Interviewer: The target is an HTH HARE-type domain-containing protein from Pirellulaceae.

Target sequence: MARESIADVVVTVLEANKAPMTAKEIYDSINSKQLYEFKAKDPFAILRAQLNKHCVENQSKAASPRKLFTKSGDKYGLC

Starting antibody Fv, numbered sequentially along each chain: VH: EVQLQQSGAELVRAGSSVKMSCKASGYTFTHYYMNWVKQRPGQGLEWIGYISFYDGETKYNEKFKGKTTLTVDKSSSTAYMQLRSLTSEDSAVYFCARSSSKSSGLRFFYWGQGTTLTVSS VL: DISMTQGTSSLSARLGDRVTISCRASQDIGKNLNWYQQKPDGTVSLLIYYARLLLSGVPSRFSGSGSGTDYSLTISTLEQEDIATYFCQQGYGDTATFGGGTKLEIK

Modelled complex:
Amino acid sequence: MARESIADVVVTVLEANKAPMTAKEIYDSINSKQLYEFKAKDPFAILRAQLNKHCVENQSKAASPRKLFTKSGDKYGLC
Amino acid sequence: EVQLQQSGAELVRAGSSVKMSCKASGYTFTHYYMNWVKQRPGQGLEWIGYISFYDGETKYNEKFKGKTTLTVDKSSSTAYMQLRSLTSEDSAVYFCARSSSKSSGLRFFYWGQGTTLTVSS
Amino acid sequence: DISMTQGTSSLSARLGDRVTISCRASQDIGKNLNWYQQKPDGTVSLLIYYARLLLSGVPSRFSGSGSGTDYSLTISTLEQEDIATYFCQQGYGDTATFGGGTKLEIK
């Protein structure tokens, strides 16, 4: 079975929560539910990078065309 | 909130075709997969297949290949299912159900209300 | 193809009983197992995903367990509103298969 991407896991967390969440809430949920095994030295930084990369408000050249999230204040929701 | 609104009940003759719709509202998330599920009266649920709103990718249960065509209109957030060569075995309630990933498994967080199809001789 | 077997098509229990509904996959599905409730009016909703995780808003009396090929749904204290048909569903890979369903009735 192919490994689920961090972005896909975040989508699952947000769909199951049915409400926007802060990056820390998302991170804590992933770990407490054991939905992804982070292997980076700074997993929270990797998560925030994925959130920003796929955020509709990110208009930078590095942004993904795969728009999954929108941010309001410090909370992320599905766009 | 996400809502999946399906088209109304259909009464059609055997041998004809029908096309039903499922409109997503409340959230427009481009990486949805719209799944379709059949339920004959008094029977269980049977997965038909999915279509991606992002790129139109489809996957069909082998049983329904040749019977079913799935399409999307991305601009209206509407998925369609066409059933051809209708027989009485196609009389059922048809649900649309949304999933968000294909790589880790299909999970249906949101369901439409169902469309009842009655095929008459 | 992965088949899903629910061993009981119909189950009667009393209010307050602990009810367990079983589901078996024809192969290891790696906990890619979901549980759905279909109310008598035909409404279908997700209860449990990834074998054990409750969707937000689902009462805590529902729980899921299992791994490999054998899975179960438990209602710790049966309530009147739990009258429904319960389906397991494998989502392994990019396909889905439902179990035959277990209709739960209050006796």

Designer: All structures and binding effects here are computed predictions, not measurements.

Interviewer: First comes heavy S104->W/light L53->K. The serine hydrogen-bonds to target E4, and the leucine rests against target K33 and L35. What happens?

Designer: The design ranks far lower, with no reliable pose. Tryptophan may crowd the interface, or lysine may repel target K33. The starting design remains the current lead.

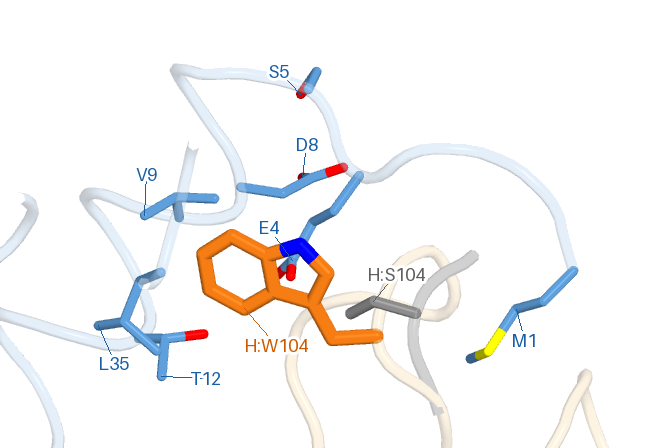
Heavy S104->W is overlaid on the earlier pose near target E4, S5 and D8, with the old side chain gray, the new one orange and target residues blue. Each close-up shows one of several predicted models, with close polar atoms joined by dashes; the discussion ignores those that don't recur across predictions.

Interviewer: What about heavy S101->R/light Y49->W? The serine grazes target D8, while the tyrosine lies against target T12 and A16.

Designer: Predicted affinity is about level, so neither is kept. Arginine forms salt bridges with target E4 and D8, and tryptophan adds target L35. Heavy S103 loses its hydrogen bond to D8, though, so gains and losses may cancel.

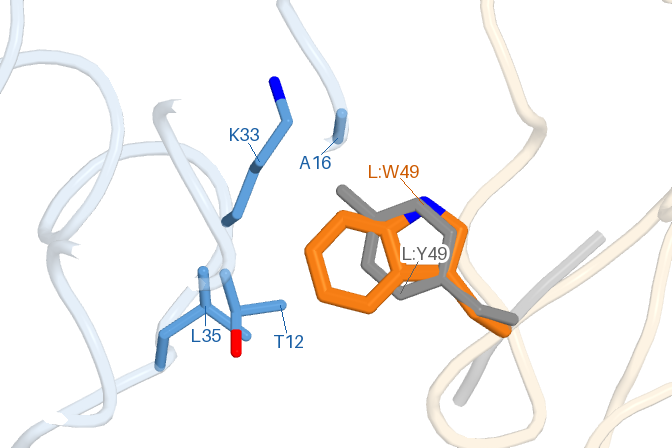
Light Y49->W is shown with target T12, A16 and L35.

Interviewer: And light R52->G/S56->T? They hydrogen-bond to the backbone of target K33 and A16, respectively.

Designer: The ranking hardly moves, and the lead stays. Glycine loses contact, threonine still bonds to A16, and light Y49 picks up a hydrogen bond to K33. The arginine's bond seems replaceable.

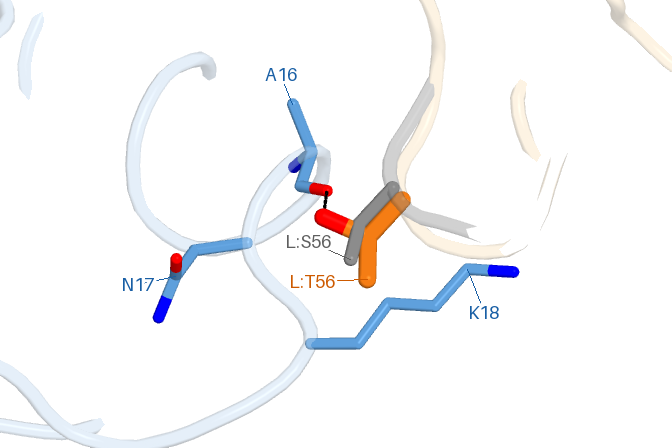
Light S56->T is shown with target A16, N17 and K18.

Interviewer: Next is light Y49->I/L53->D/Y92->L. Y49 covers target T12 and A16, L53 meets target K33 and L35, and Y92 touches target M1.

Designer: It ranks about the same and is set aside. Both tyrosine replacements make only faint contact, aspartate stays against K33, and light Y50 takes over L35. That compensation may soften the losses.

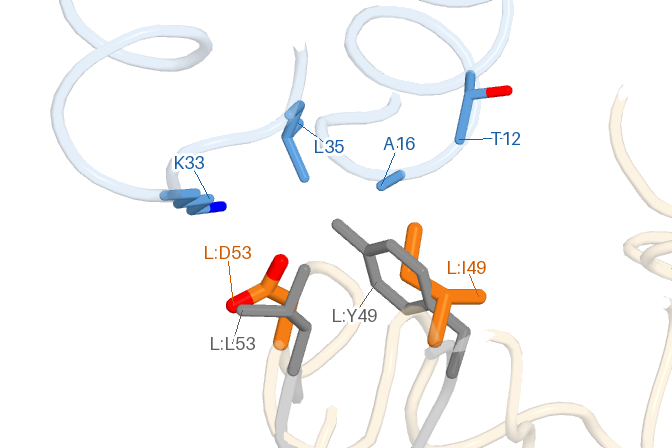
Light Y49->I/L53->D is shown with target T12, A16, K33 and L35.

Interviewer: How does light L53->N/S56->R fare? The leucine contacts target K33 and L35; the serine bonds backbone to backbone with target A16 and touches target N17.

Designer: Predicted affinity increases, making this the current lead. Asparagine hydrogen-bonds to K33's backbone, arginine bonds to N17's, and light Y50 covers L35. Polar groups plausibly suit the exposed backbone at these helix ends, though either mutation could be responsible.

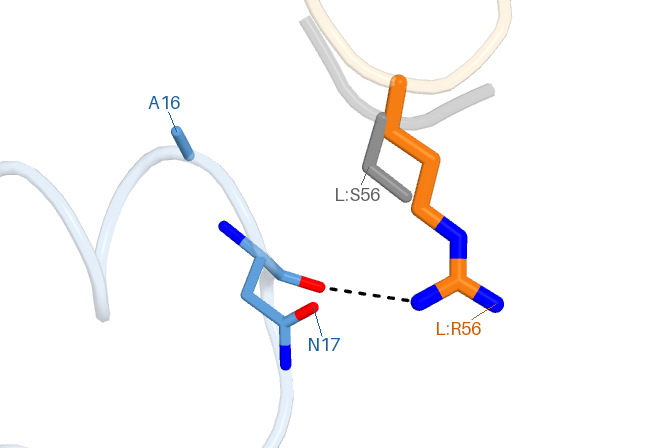
Light S56->R is shown with target A16 and N17.

Interviewer: Now take heavy S100->E/S104->R. In this lead, S100 hydrogen-bonds to target E15 and S104 touches target R3.

Designer: This ranks far lower and yields no dependable pose. Glutamate beside E15 would replace a hydrogen bond with charge repulsion, a plausible cause, although the mutations aren't separated.

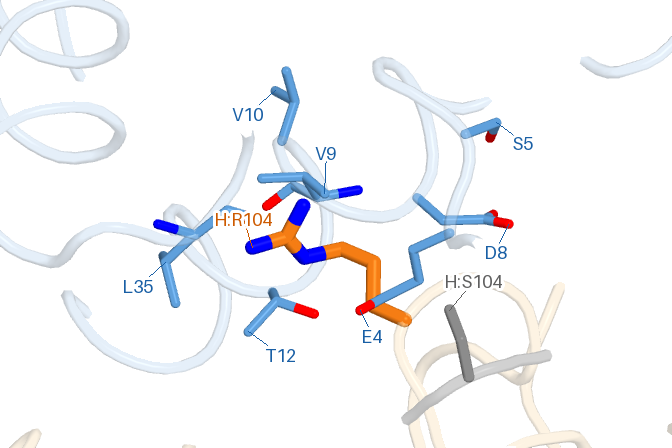
Heavy S104->R is overlaid on the earlier pose near target E4, S5 and D8.

Interviewer: What of heavy F109->D/light Y92->V? The phenylalanine lies across target T12, E15 and A16, and the tyrosine meets target M1.

Designer: Predicted affinity decreases sharply, and the pose is uncertain. Light 92 tolerated leucine earlier, so I suspect the aspartate, which removes a hydrophobic ring and brings negative charge toward E15.

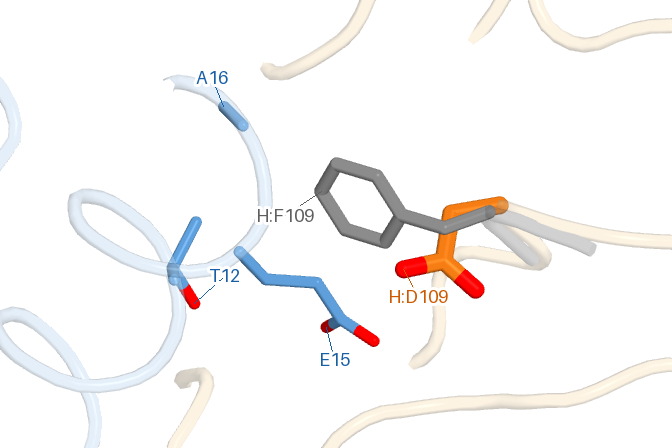
Heavy F109->D is overlaid on the earlier pose near target T12, E15 and A16.

Interviewer: Then there's heavy H31->N/Y33->G/S104->R. Histidine sits against target R66 and L68, tyrosine has no lasting contact, and serine touches target R3.

Designer: It ranks higher and becomes the current lead. Asparagine hydrogen-bonds to target K67's backbone while keeping L68, glycine makes no contact, and arginine brushes target A2 and E4. Heavy Y32 gains target V11, while heavy F29 lets go and heavy S100 loses its E15 bond. A better fit to the target's loop may help, but the credit can't be divided. Arginine at heavy 104 is evidently tolerable here, strengthening the suspicion against glutamate at heavy 100.

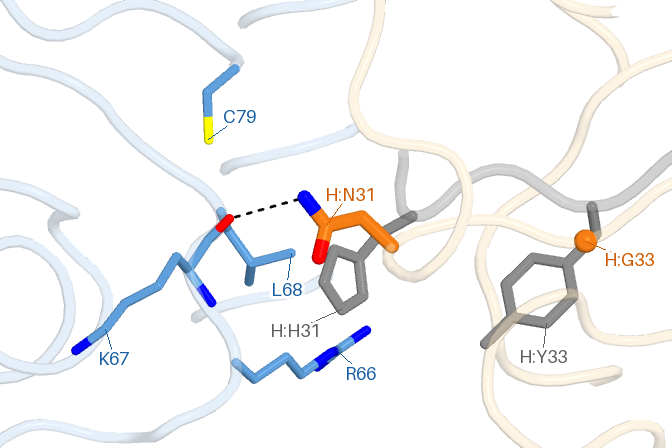
Heavy H31->N/Y33->G is shown with target R66, K67 and L68.

Interviewer: What follows from heavy T28->N/F53->A? Threonine pairs its backbone with target C79's, and phenylalanine has no regular target contact.

Designer: Predicted affinity is essentially unchanged, so the lead stands. Asparagine only skims target K67 and C79, and alanine touches nothing consistently. Both positions look peripheral.

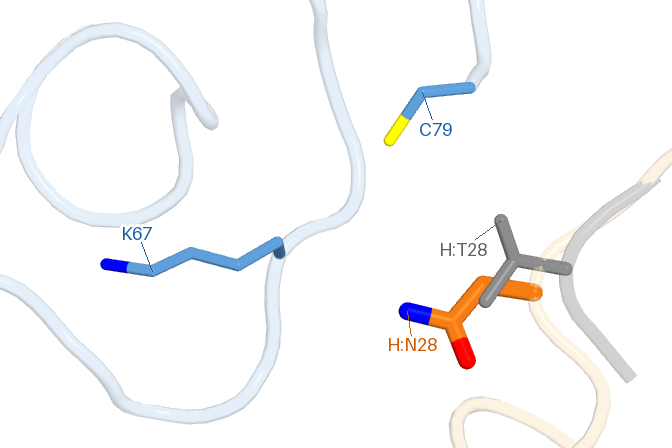
Heavy T28->N is shown with target K67 and C79.

Interviewer: And heavy T28->N/S52->N/L106->I? Of the original residues, only threonine has a steady contact, that backbone bond to target C79.

Designer: The design ranks level with the lead and isn't adopted. This time N28 keeps the bond, while the other replacements stay off the target. A similar result with or without that bond suggests it contributes little.

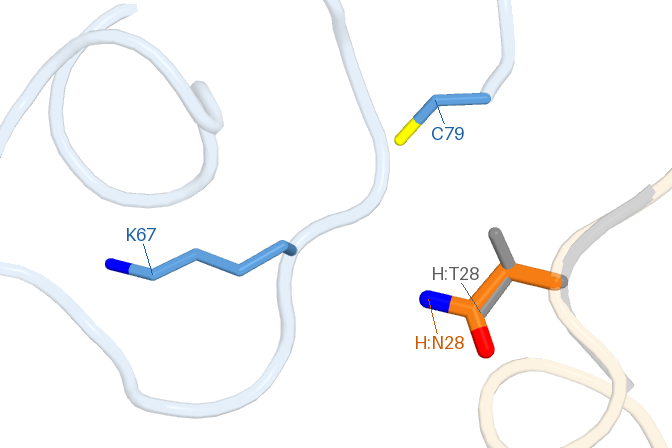
Heavy T28->N is shown beside target K67 and C79.

Interviewer: Consider heavy R107->S/light R56->F. R107 forms a salt bridge with target E4 and hydrogen-bonds to target T12. R56 bonds to target A16's backbone and touches target N17.

Designer: There's a large decrease in predicted affinity. Serine loses contact, whereas phenylalanine preserves the backbone bond and touches target N17 and K18. That points toward losing R107, whose long, positive side chain suits this acidic surface.

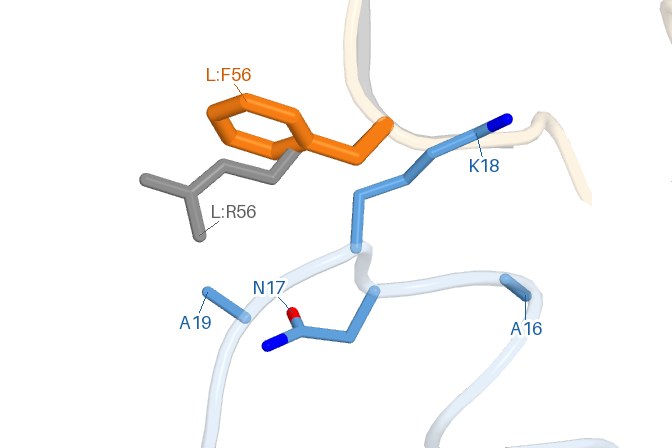
Light R56->F is shown with target A16, N17 and K18.

Interviewer: How about heavy Y32->V/light Y50->W? These tyrosines rest on target V11 and L35, respectively.

Designer: That ranks far lower. Valine no longer reaches V11. Tryptophan holds L35, but light Y49 loses it, and light K31 loses a hydrogen bond to target Q34. Lost hydrophobic cover, crowding by the larger ring, or both could explain it.

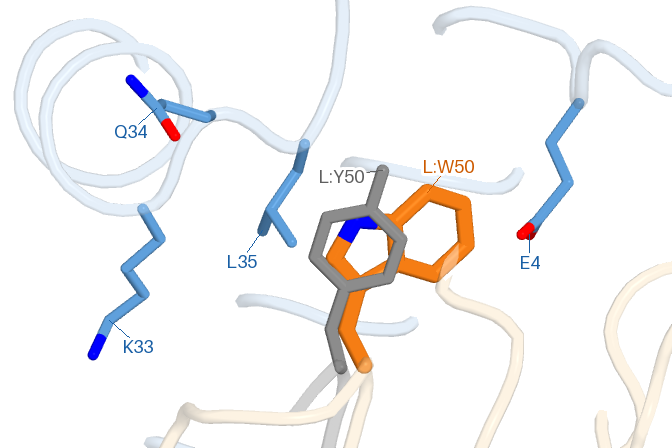
Light Y50->W is shown with target K33, Q34 and L35.

Interviewer: Next, heavy G105->S/light Y49->S. Glycine grazes target E4, and tyrosine now spans target T12, A16 and L35.

Designer: The ranking holds steady, and we keep the lead. Both serines make only slight contact, and the pose shifts. Heavy R104 gains a salt bridge with target D8 and heavy K102 meets target L68 and C79, perhaps offsetting contacts lost by heavy N31 and Y32.

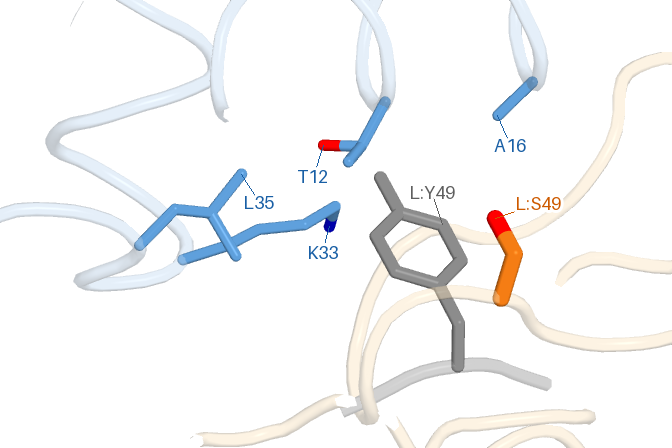
Light Y49->S is shown with target T12, A16 and L35.

Interviewer: What does heavy R104->I/light Y49->L do? Arginine brushes target A2 and E4, while tyrosine covers target T12, A16 and L35.

Designer: Predicted affinity decreases. Isoleucine settles against target A2, R3 and E4, leucine retains only T12, and heavy K102 comes close to the like-charged target R66. Light 49 has tolerated varied replacements, so that repulsion or the hydrophobic residue among charges seems the likelier cost.

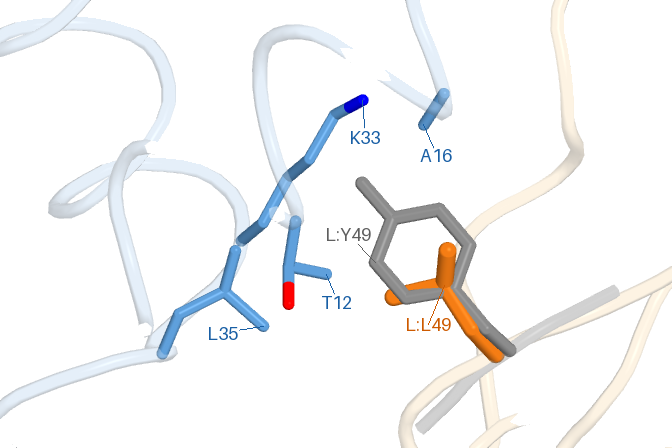
Light Y49->L is shown with target T12, A16 and L35.

Interviewer: And heavy N31->R/light R56->E/light Y92->F? N31 bonds to target K67's backbone and touches target L68, R56 engages target A16 and N17, and Y92 contacts target M1.

Designer: It ranks far lower, without a trustworthy pose. Arginine would face the positive target R66 and K67, which may repel it. The charge reversal at light 56 could also contribute.

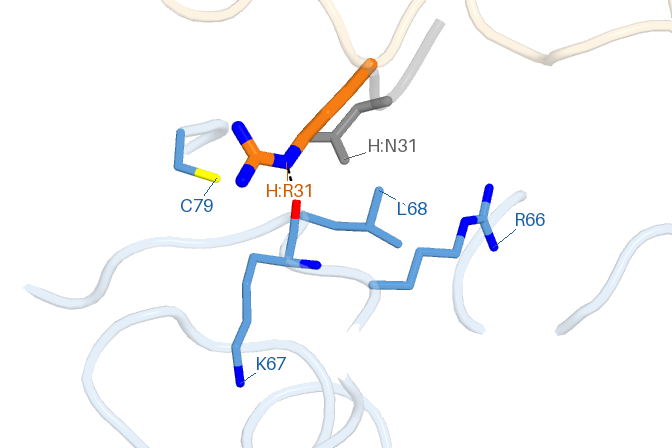
Heavy N31->R is overlaid on the earlier pose near target R66, K67 and L68.

Interviewer: What about heavy R98->N/R107->G? R98 forms a salt bridge with target E15; R107 forms one with target E4 and also bonds to target T12.

Designer: Predicted affinity decreases steeply. Asparagine scarcely reaches E15 and glycine loses contact. New contacts from neighbouring loop residues apparently cannot replace the charge pairing. Both designs lacking R107 fare badly, though neither isolates it.

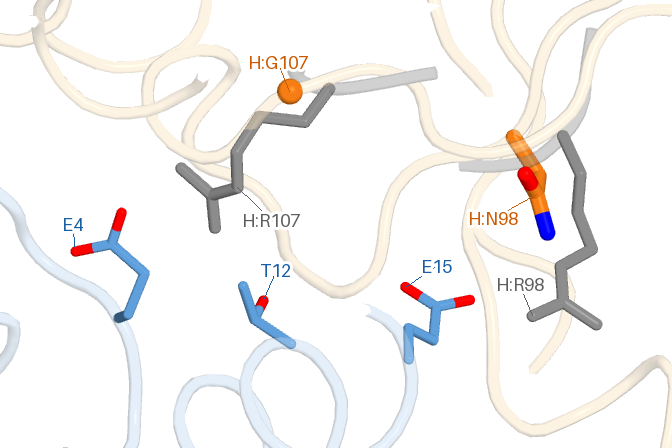
Heavy R98->N/R107->G is shown with target E4, T12 and E15.

Interviewer: Take heavy T28->M/R104->Q. Threonine has its backbone bond to target C79, and arginine lightly touches target A2 and E4.

Designer: It ranks about even, leaving the lead in place. Methionine keeps the bond and leans on target K67 and C79, while glutamine brushes the same residues as arginine. Heavy 104 apparently doesn't need a positive charge.

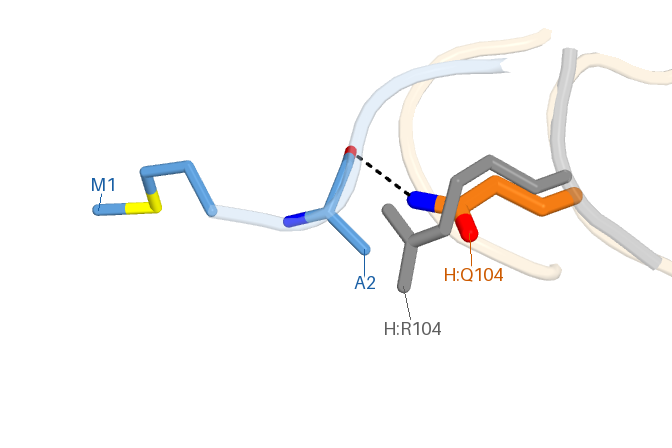
Heavy R104->Q is shown with target M1 and A2.

Interviewer: How does heavy S99->G/L106->I compare? Neither original residue touches the target consistently.

Designer: Predicted affinity increases, and this becomes the current lead. Isoleucine contacts target E4, while glycine stays off the target. Heavy N31 gains target R66 as heavy S101 releases it, and heavy Y32 gains target L68. The same isoleucine appeared earlier in a design with no gain, so glycine's flexibility may help the loop settle, though that isn't tested alone.

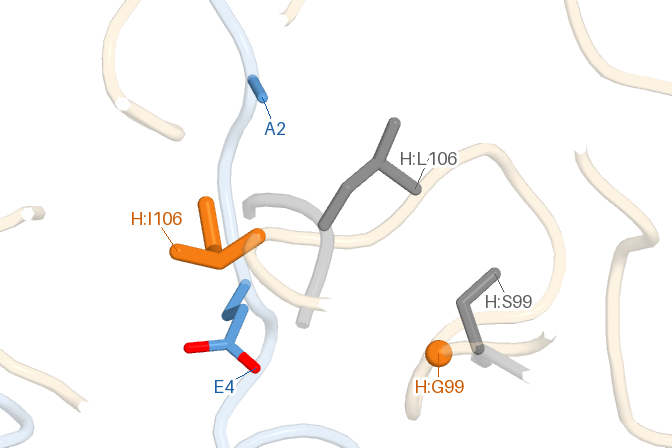
Heavy S99->G/L106->I is shown with target A2 and E4.

Interviewer: Which design is best overall?

Designer: That last one, which ranks far higher than the start and has a confidently predicted interface. It carries heavy H31->N/Y33->G/S99->G/S104->R/L106->I and light L53->N/S56->R.

Its sequence is: VH: EVQLQQSGAELVRAGSSVKMSCKASGYTFTNYGMNWVKQRPGQGLEWIGYISFYDGETKYNEKFKGKTTLTVDKSSSTAYMQLRSLTSEDSAVYFCARGSSKSRGIRFFYWGQGTTLTVSS VL: DISMTQGTSSLSARLGDRVTISCRASQDIGKNLNWYQQKPDGTVSLLIYYARNLLRGVPSRFSGSGSGTDYSLTISTLEQEDIATYFCQQGYGDTATFGGGTKLEIK

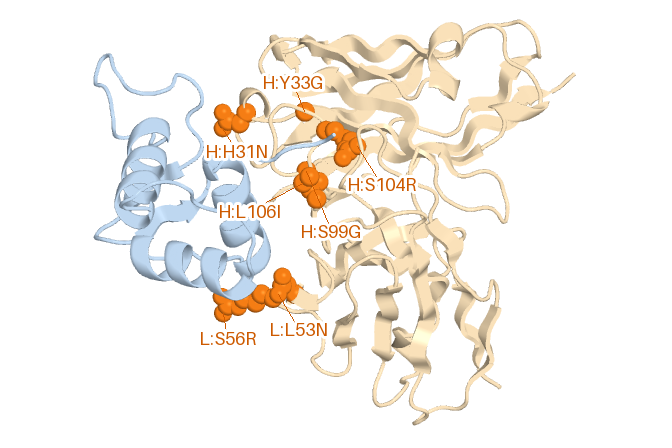
The final complex shows the target in pale blue and the binder in pale orange, with side chains that differ from the start as orange spheres.

Interviewer: So what does this target want from a binder?

Designer: The predictions favor positive charge facing its acidic residues, with heavy R107 at target E4 and heavy R98 at target E15. They favor aromatic cover alongside: heavy F109 over target T12, E15 and A16, heavy Y32 on target V11 and L68, and light Y50 on target L35. Around the edges, they favor polar residues near the target's backbone, with heavy N31 at target K67, light N53 at target K33 and light R56 at target A16 and N17. Glycine at heavy 99 may help indirectly, while heavy 28 and light 49 tolerate variety.

They disfavor acidic residues at heavy 100 or 109, arginine at heavy 31, tryptophan or isoleucine at heavy 104, and shortening heavy R107 or Y32. Because every design combines mutations, each of these preferences is an inference.